A binder to this site on a DUF2007 domain-containing protein from Alphaproteobacteria faces two kinds of chemistry at once. Glutamates and aspartates, which are costly to pull out of water, lie beside a nonpolar patch of leucine, valine, proline and phenylalanine. The binder is an antibody Fv. All structures and effects on binding here are computed, not measured.

Target: MPLVTLDTLFDPMAAEMMRMRLEAGGIEAVVFDAGIASLIGSGVSGVRVMVLDEDEAAARALLAEL

Starting design: VH: QVQLQESGPGLVKPSQTLSLTCTVSAYSISSGYRWNWIRQHPGKGLEWIGYIAALDRTKYNPSLKSRVTISRDTSKNQFSLKLSSVTAADTAVYYCARHLSGSRGYSWGQGTTLTVSS VL: DIQMTQSPSSLSASVGDRVTITCRASQNIYNFFAWYQQKPGKVPKPLIYSASNLQSGVPSRFSGSGSGTDFTLTISSLQPEDVATYFCHQHIRSPRTFGAGTKLELK

The two are predicted to dock like this:
């Protein structure tokens, strides 16, 4: 799979902010729901922030500086 | 609206190094976007060469990696391609292109033709 | 590398026809997929991003569909100015790759 999960967040807005942060740093990122399990409560599932496998190291370095 | 303009020699002899420059206006290349080189061979499709991004992070097409360097000069708002040891197979139209935020596609320059004379 | 296979390589159609062009990726690329239009002597122009979203300024007769590996560009009613070569593109993985193109001509 060319996409890897960088982080799983329970707050969709925090996930979108992380995605926007990554893209401002030149790293493509997408936000995926953890699937249907999110319907039973926010604390049971999360929203995945995913990046290309080739970008994982750069993405983690970018976020660590914050 | 961002504008990109390629410049280069037009004609290069085999074994020489091609040097192309993309001048960017209306937007700073210091941004986190990806600044690409893409080429189009005669009678063939488009080939992605590589990009330079924030912190001078580069990615190159593996088929060209040993011959390619992409760099930028933020004081001139330019980024450049060097392609060493050119052959007739490198004859193409060369485009610079900004990859917009997210998946919004490329903003393309006008293209510059490079001919490698045999 | 991810291969992008376009079909057909060329086609001729009449003004007003519905035109369909397809592209298949050799691996799952989710929606990291775009369509480009290139008119003769011009630079490529983005048409569709994220598989299905119209780029700003593109006429509504253009539409894109698909995800994963199978993608379609549709022109609902062909116009004379749509004569061009159409390229599909994946940007999920290095090297970024393009389809070989579909040349669309008027009958």
């Amino acid at each position: 799979m060319p996409l890897v999960t960088l982080d799983t967040l329970f707050d969709p807005m925090a996930a979108e902010m992380m995605r926007m942060r990554l893209e401002a740093g030149g790293i493509e990122a997408v936000v995926f729901d953890a699937g249907i399990a999110s319907l039973i409560g926010s604390g049971v599932s999360g929203v995945r922030v995913m990046v290309l496998d080739e970008d994982e190291a750069a993405a983690r370095a970018l976020l660590a500086e914050l | 609206q961002v504008q990109l303009q390629e410049s280069g020699p037009g004609l290069v002899k085999p074994s020489q190094t091609l040097s192309l420059t993309c001048t960017v206006s209306a937007y700073s290349i210091s941004s986190g976007y990806r600044w690409n080189w893409i080429r189009q061979h005669p009678g063939k499709g488009l080939e992605w060469i590589g990009y330079i991004a924030a912190l001078d992070r580069t990615k190159y097409n593996p088929s060209l990696k040993s011959r390619v360097t992409i760099s930028r000069d933020t004081s001139k708002n330019q980024f450049s391609l060097k392609l060493s040891s050119v052959t007739a197979a490198d004859t193409a139209v060369y485009y610079c292109a900004r990859h917009l935020s997210g998946s919004r596609g490329y903003s393309w320059g006008q293209g510059t033709t490079l001919t490698v004379s045999s | 590398d991810i291969q992008m296979t376009q079909s057909p390589s060329s086609l001729s159609a009449s003004v007003g026809d519905r035109v369909t062009i397809t592209c298949r990726a050799s691996q799952n690329i989710y929606n990291f997929f775009a369509w480009y239009q290139q008119k003769p002597g011009k630079v490529p122009k983005p048409l569709i991003y994220s598989a299905s979203n119209l780029q700003s300024g593109v006429p509504s007769r253009f539409s894109g569909s698909g995800s994963g590996t199978d993608f379609t560009l549709t022109i609902s009613s062909l116009q004379p100015e749509d004569v061009a070569t159409y390229f599909c593109h994946q940007h999920i993985r290095s090297p970024r790759t393009f389809g070989a193109g579909t040349k669309l001509e008027l009958k």

Numbering runs sequentially along each chain, not by an antibody scheme. Each mutant is built on and compared with the working design, the best one so far.

The first mutant combines VH arginine 34 to lysine, in CDR-H1, with VL asparagine 31 to aspartate, in CDR-L1, and is predicted to strengthen binding. VH Arg34 lies against target Glu28, forms a salt bridge with it and hydrogen-bonds to the backbone of target Gly26. The lysine pairs with target Asp55 instead, and VH Tyr51 gains a hydrogen bond to target Glu54. VL position 31 has no lasting contact in either form. The rearranged polar contacts may explain the gain, but neither mutation is tested alone. Both enter the working design.

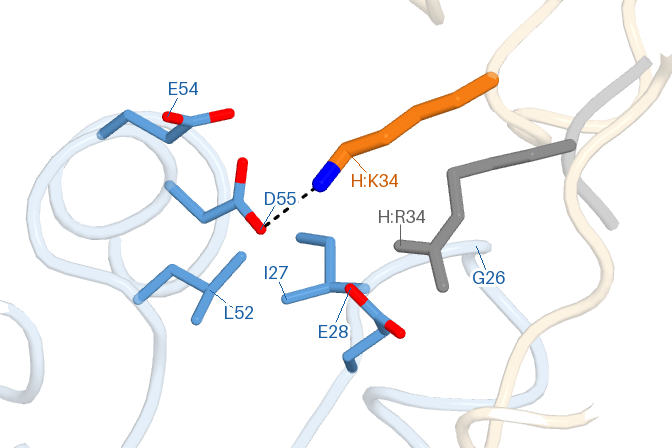
VH arginine 34 to lysine near target Gly26, Glu28, Glu54 and Asp55, with the old side chain gray, the new one orange and target residues blue. Here and below, any dashes link polar atoms that lie close in one sampled model; the discussion ignores those that don't recur across predictions.

Grafting VH glycine 102 to aspartate and VL phenylalanine 32 to tyrosine onto the working design greatly loosens its predicted grip. VH Gly102, in CDR-H3, hydrogen-bonds through its backbone to target Glu23, while VL Phe32, in CDR-L1, rests on target Leu3, Glu28, Val30 and Leu52. The mutant cannot be placed reliably on the target. A carboxylate near a glutamate and a hydroxyl in a largely nonpolar patch are both plausible costs. The pair is dropped.

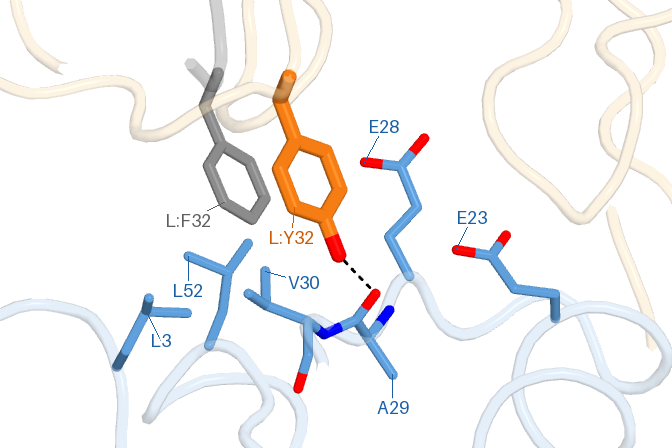
VL phenylalanine 32 to tyrosine, with target Leu3, Glu28, Val30 and Leu52.

For VH glycine 102 to asparagine with VL tyrosine 30 to glutamine, the takeaway is that computed binding deteriorates. In the working design, the CDR-L1 ring of VL Tyr30 covers target Leu3 and Phe32, both on strands. No dependable bound structure emerges for the mutant. Glutamine may cover that surface poorly, or VH position 102, beside target Glu23, may need glycine's small size and backbone freedom. The effects cannot be separated, and neither mutation is kept.

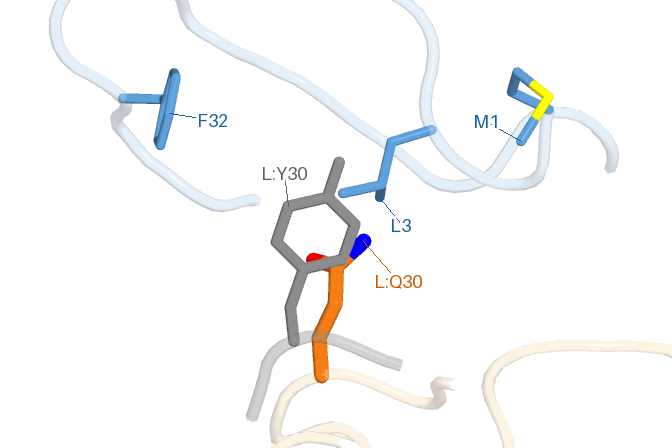
VL tyrosine 30 to glutamine, with target Met1, Leu3 and Phe32.

VL phenylalanine 32 to leucine, compared with the working design, is predicted to reduce affinity. Leucine keeps the position nonpolar, so hydrophobicity alone seems insufficient. The broad, flat ring probably spans target Leu3, Val30 and Leu52 better than a smaller, branched side chain can, although the mutant's placement is too uncertain to show this. Phenylalanine stays.

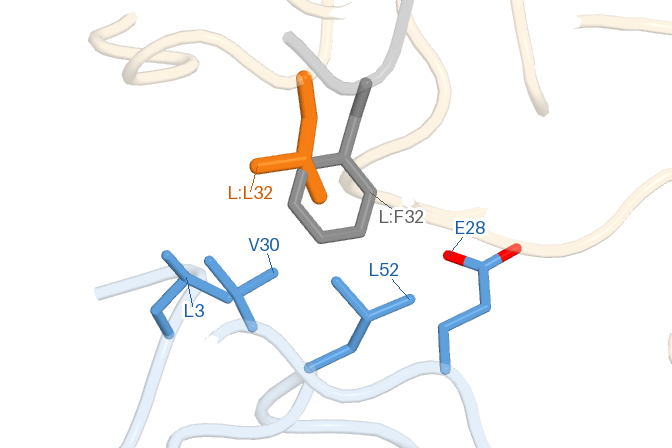
VL phenylalanine 32 to leucine, with target Leu3, Glu28, Val30 and Leu52.

VL isoleucine 92 to phenylalanine, in CDR-L3: a far worse binder in the prediction. The isoleucine fits against target Pro2 and Leu52, whereas the mutant has no trustworthy docking arrangement. A rigid ring may simply be too bulky for this part of the nonpolar patch. The working design keeps isoleucine.

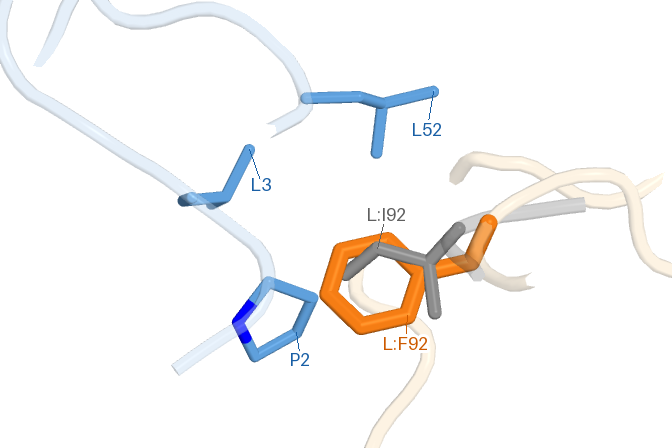
VL isoleucine 92 to phenylalanine, with target Pro2, Leu3 and Leu52.

In CDR-H1, VH serine 31 to histidine leaves modelled binding about as it is. Neither side chain makes a persistent contact with the target, which suggests that the imidazole has nothing to work with here. The mutation is not carried forward.

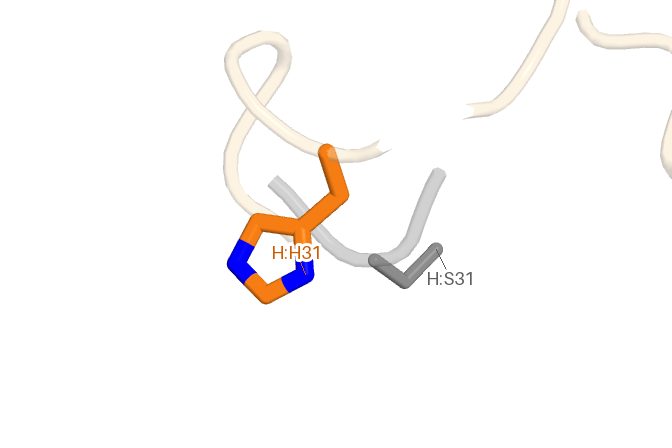
VH serine 31 to histidine, with no target residue close enough to be drawn.

Introducing VH serine 101 to glycine, in CDR-H3, leaves the predicted grip essentially unchanged. Serine leans on target Glu23, in a helix, while glycine only grazes that residue and target Gly26. Elsewhere, VL Arg96 recovers a salt bridge to target Glu54 that the starting model also has. Either the serine contact is worth little or the bridge offsets its loss. Serine is retained.

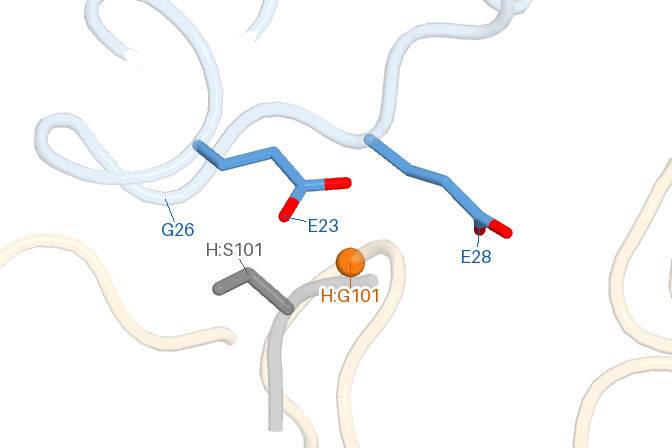
VH serine 101 to glycine, with target Glu23, Gly26 and Glu28.

The verdict on VH arginine 57 to tyrosine, in CDR-H2, is that predicted binding worsens. The arginine forms a salt bridge with target Asp55 and lies against target Ala58, both in a helical stretch. Tyrosine offers a packing surface but no positive charge, so loss of the ion pair is a likely cost. The mutant's own contacts cannot be assigned with confidence, and it is set aside.

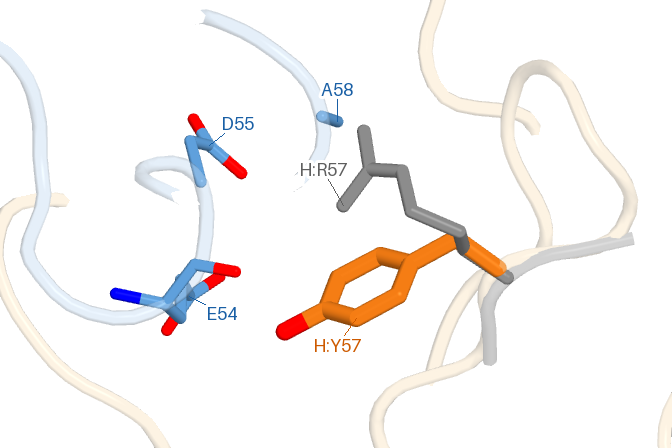
VH arginine 57 to tyrosine, laid onto the earlier design's pose, with target Glu54, Asp55 and Ala58.

VH histidine 99 to phenylalanine, in CDR-H3, is predicted to enhance affinity relative to the working design. Histidine hardly reaches target Glu28, but phenylalanine settles against it. A glutamate has nonpolar methylene groups as well as a carboxylate, and the larger, less polar ring may cover these better. Phenylalanine joins the working design.

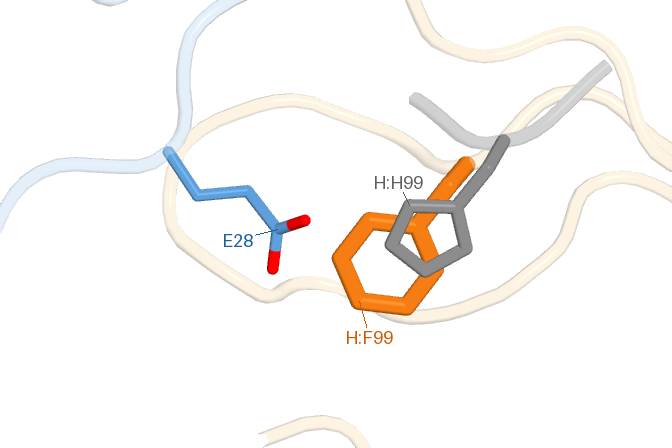
VH histidine 99 to phenylalanine, with target Glu28.

VL isoleucine 92 to valine with VL serine 94 to glutamate, both in CDR-L3: a much poorer binder, as modelled. Beforehand, the isoleucine contacts target Pro2 and Leu3, and the serine hydrogen-bonds to target Glu54 through both backbone and side chain. The mutant yields no convincing complex. Valine may give up packing and glutamate may repel target Glu54, but their shares of the loss are unknown. Both are discarded.

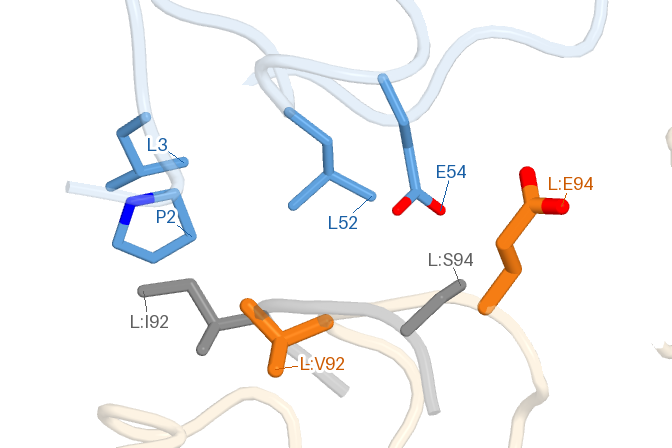
VL isoleucine 92 to valine and serine 94 to glutamate, with target Pro2, Leu3, Leu52 and Glu54.

In CDR-H2, VH lysine 59 to valine strengthens computed binding. The lysine lies along target Glu54 without forming a salt bridge, and valine only brushes it. Around this change, VH Lys34 trades a bridge to target Glu28, present by this stage, for one to target Glu54. VL Arg96 also pairs with that Glu54, and VH Ser103 gains a hydrogen bond to target Glu28. VH Ser101 eases off target Glu23, and VL Ser94 loses its side-chain bond to target Glu54. The shorter residue plausibly lets better-placed cations reach this glutamate. Valine is carried forward.

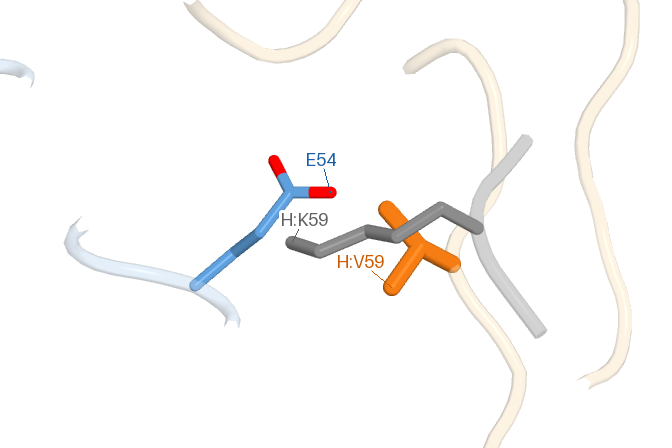
VH lysine 59 to valine, with target Glu54.

Adding VH serine 101 to aspartate to this working design sharply loosens its modelled grip. Serine makes only glancing contact with target Glu23, but aspartate puts a negative charge close to it. Hydrogen bonds disappear from VH Gly102 to target Glu23, from VH Ser103 to target Glu28, and from the VL Ser94 backbone to target Glu54. New contacts, including VH Tyr33 against target Gly26 and a VL Arg96 bridge to target Glu28, do not compensate. Since glycine is tolerated here in an earlier design, repulsion is a likelier cause than the loss of serine. The mutant is rejected.

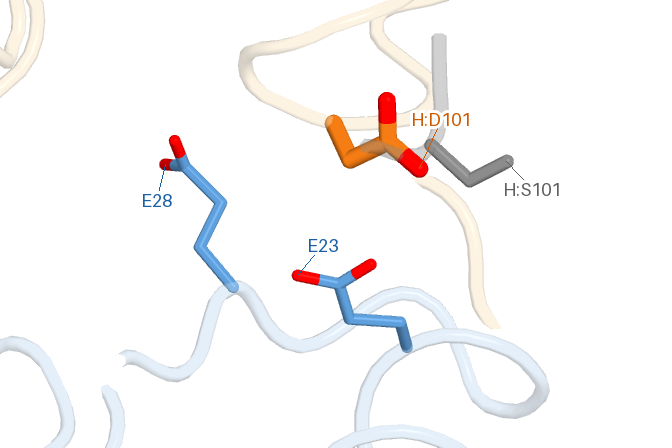
VH serine 101 to aspartate, with target Glu23 and Glu28.

The takeaway for VL arginine 93 to asparagine, in CDR-L3, is that predicted binding holds about steady. Arginine rests on target Pro2, while asparagine just skims target Pro2 and Glu54, and the neighbouring VL Ser94 loses its backbone hydrogen bond. The arginine no longer has its starting salt bridge to target Asp53, which may be why removing the charge matters little. The working design is unchanged.

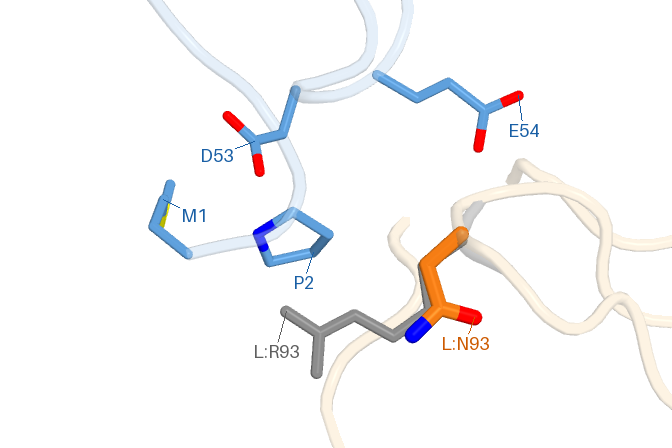
VL arginine 93 to asparagine, with target Met1, Pro2, Asp53 and Glu54.

VL arginine 96 to lysine, also in CDR-L3, is expected to roughly preserve the working design's affinity. Both residues form a salt bridge with target Glu54, and in the mutant VL Ser94 regains its side-chain hydrogen bond to that glutamate. Positive charge appears to count for more here than the shape of the group carrying it. With no clear gain, arginine remains.

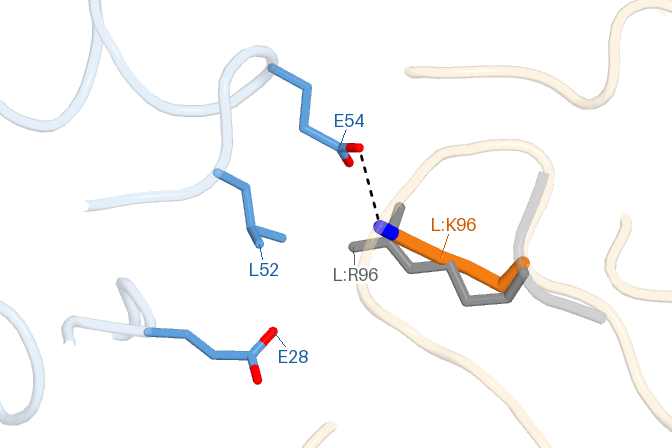
VL arginine 96 to lysine, with target Glu28, Leu52 and Glu54.

VL serine 94 to arginine: a far weaker predicted binder. The arginine makes a salt bridge with target Glu54 in place of serine's backbone hydrogen bond. However, VH Lys34 loses its own bridge to that glutamate, VH Ser103 lets go of target Glu28, and VL Ile92 lifts off target Leu3, although VL Arg96 gains a bridge to target Glu28. The long side chain seems to compete for an acid that already has partners, disturbing the surrounding fit. Serine stays.

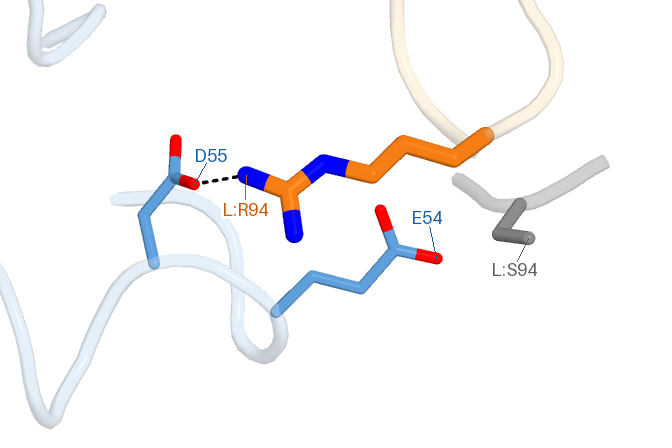
VL serine 94 to arginine, with target Glu54 and Asp55.

The best design overall carries VH arginine 34 to lysine, VH lysine 59 to valine, VH histidine 99 to phenylalanine and VL asparagine 31 to aspartate. It is predicted to bind far better than the starting design, with moderate confidence in the modelled interface.

Final design: VH: QVQLQESGPGLVKPSQTLSLTCTVSAYSISSGYKWNWIRQHPGKGLEWIGYIAALDRTVYNPSLKSRVTISRDTSKNQFSLKLSSVTAADTAVYYCARFLSGSRGYSWGQGTTLTVSS VL: DIQMTQSPSSLSASVGDRVTITCRASQNIYDFFAWYQQKPGKVPKPLIYSASNLQSGVPSRFSGSGSGTDFTLTISSLQPEDVATYFCHQHIRSPRTFGAGTKLELK

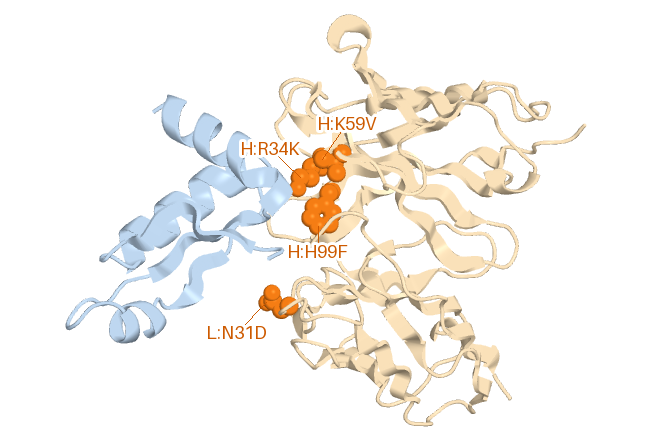
The whole final complex, with the target pale blue, the binder pale orange and side chains that differ from the start as orange spheres.

The predictions favor well-placed cations around target Glu54 and Asp55: VH Lys34, VH Arg57, and arginine or lysine at VL 96. VH Tyr51 and a small serine at VL 94 add hydrogen bonds, and valine suits VH 59 better than lysine. At target Glu28, they favor a nonpolar ring at VH 99, alongside hydrogen bonds from VH Ser103 and VL His91. The target's nonpolar patch is best met by phenylalanine at VL 32 and isoleucine at VL 92. VL Tyr30 on that patch and VH Gly102 at target Glu23 also look worth keeping, though each is changed only in paired mutations.

The predictions disfavor negative charge near target Glu23, a smaller side chain at VL 32, a ring at VL 92 and extra bulk at VL 94. Even on this acidic surface, an added positive charge can lower predicted affinity when it displaces contacts already in place.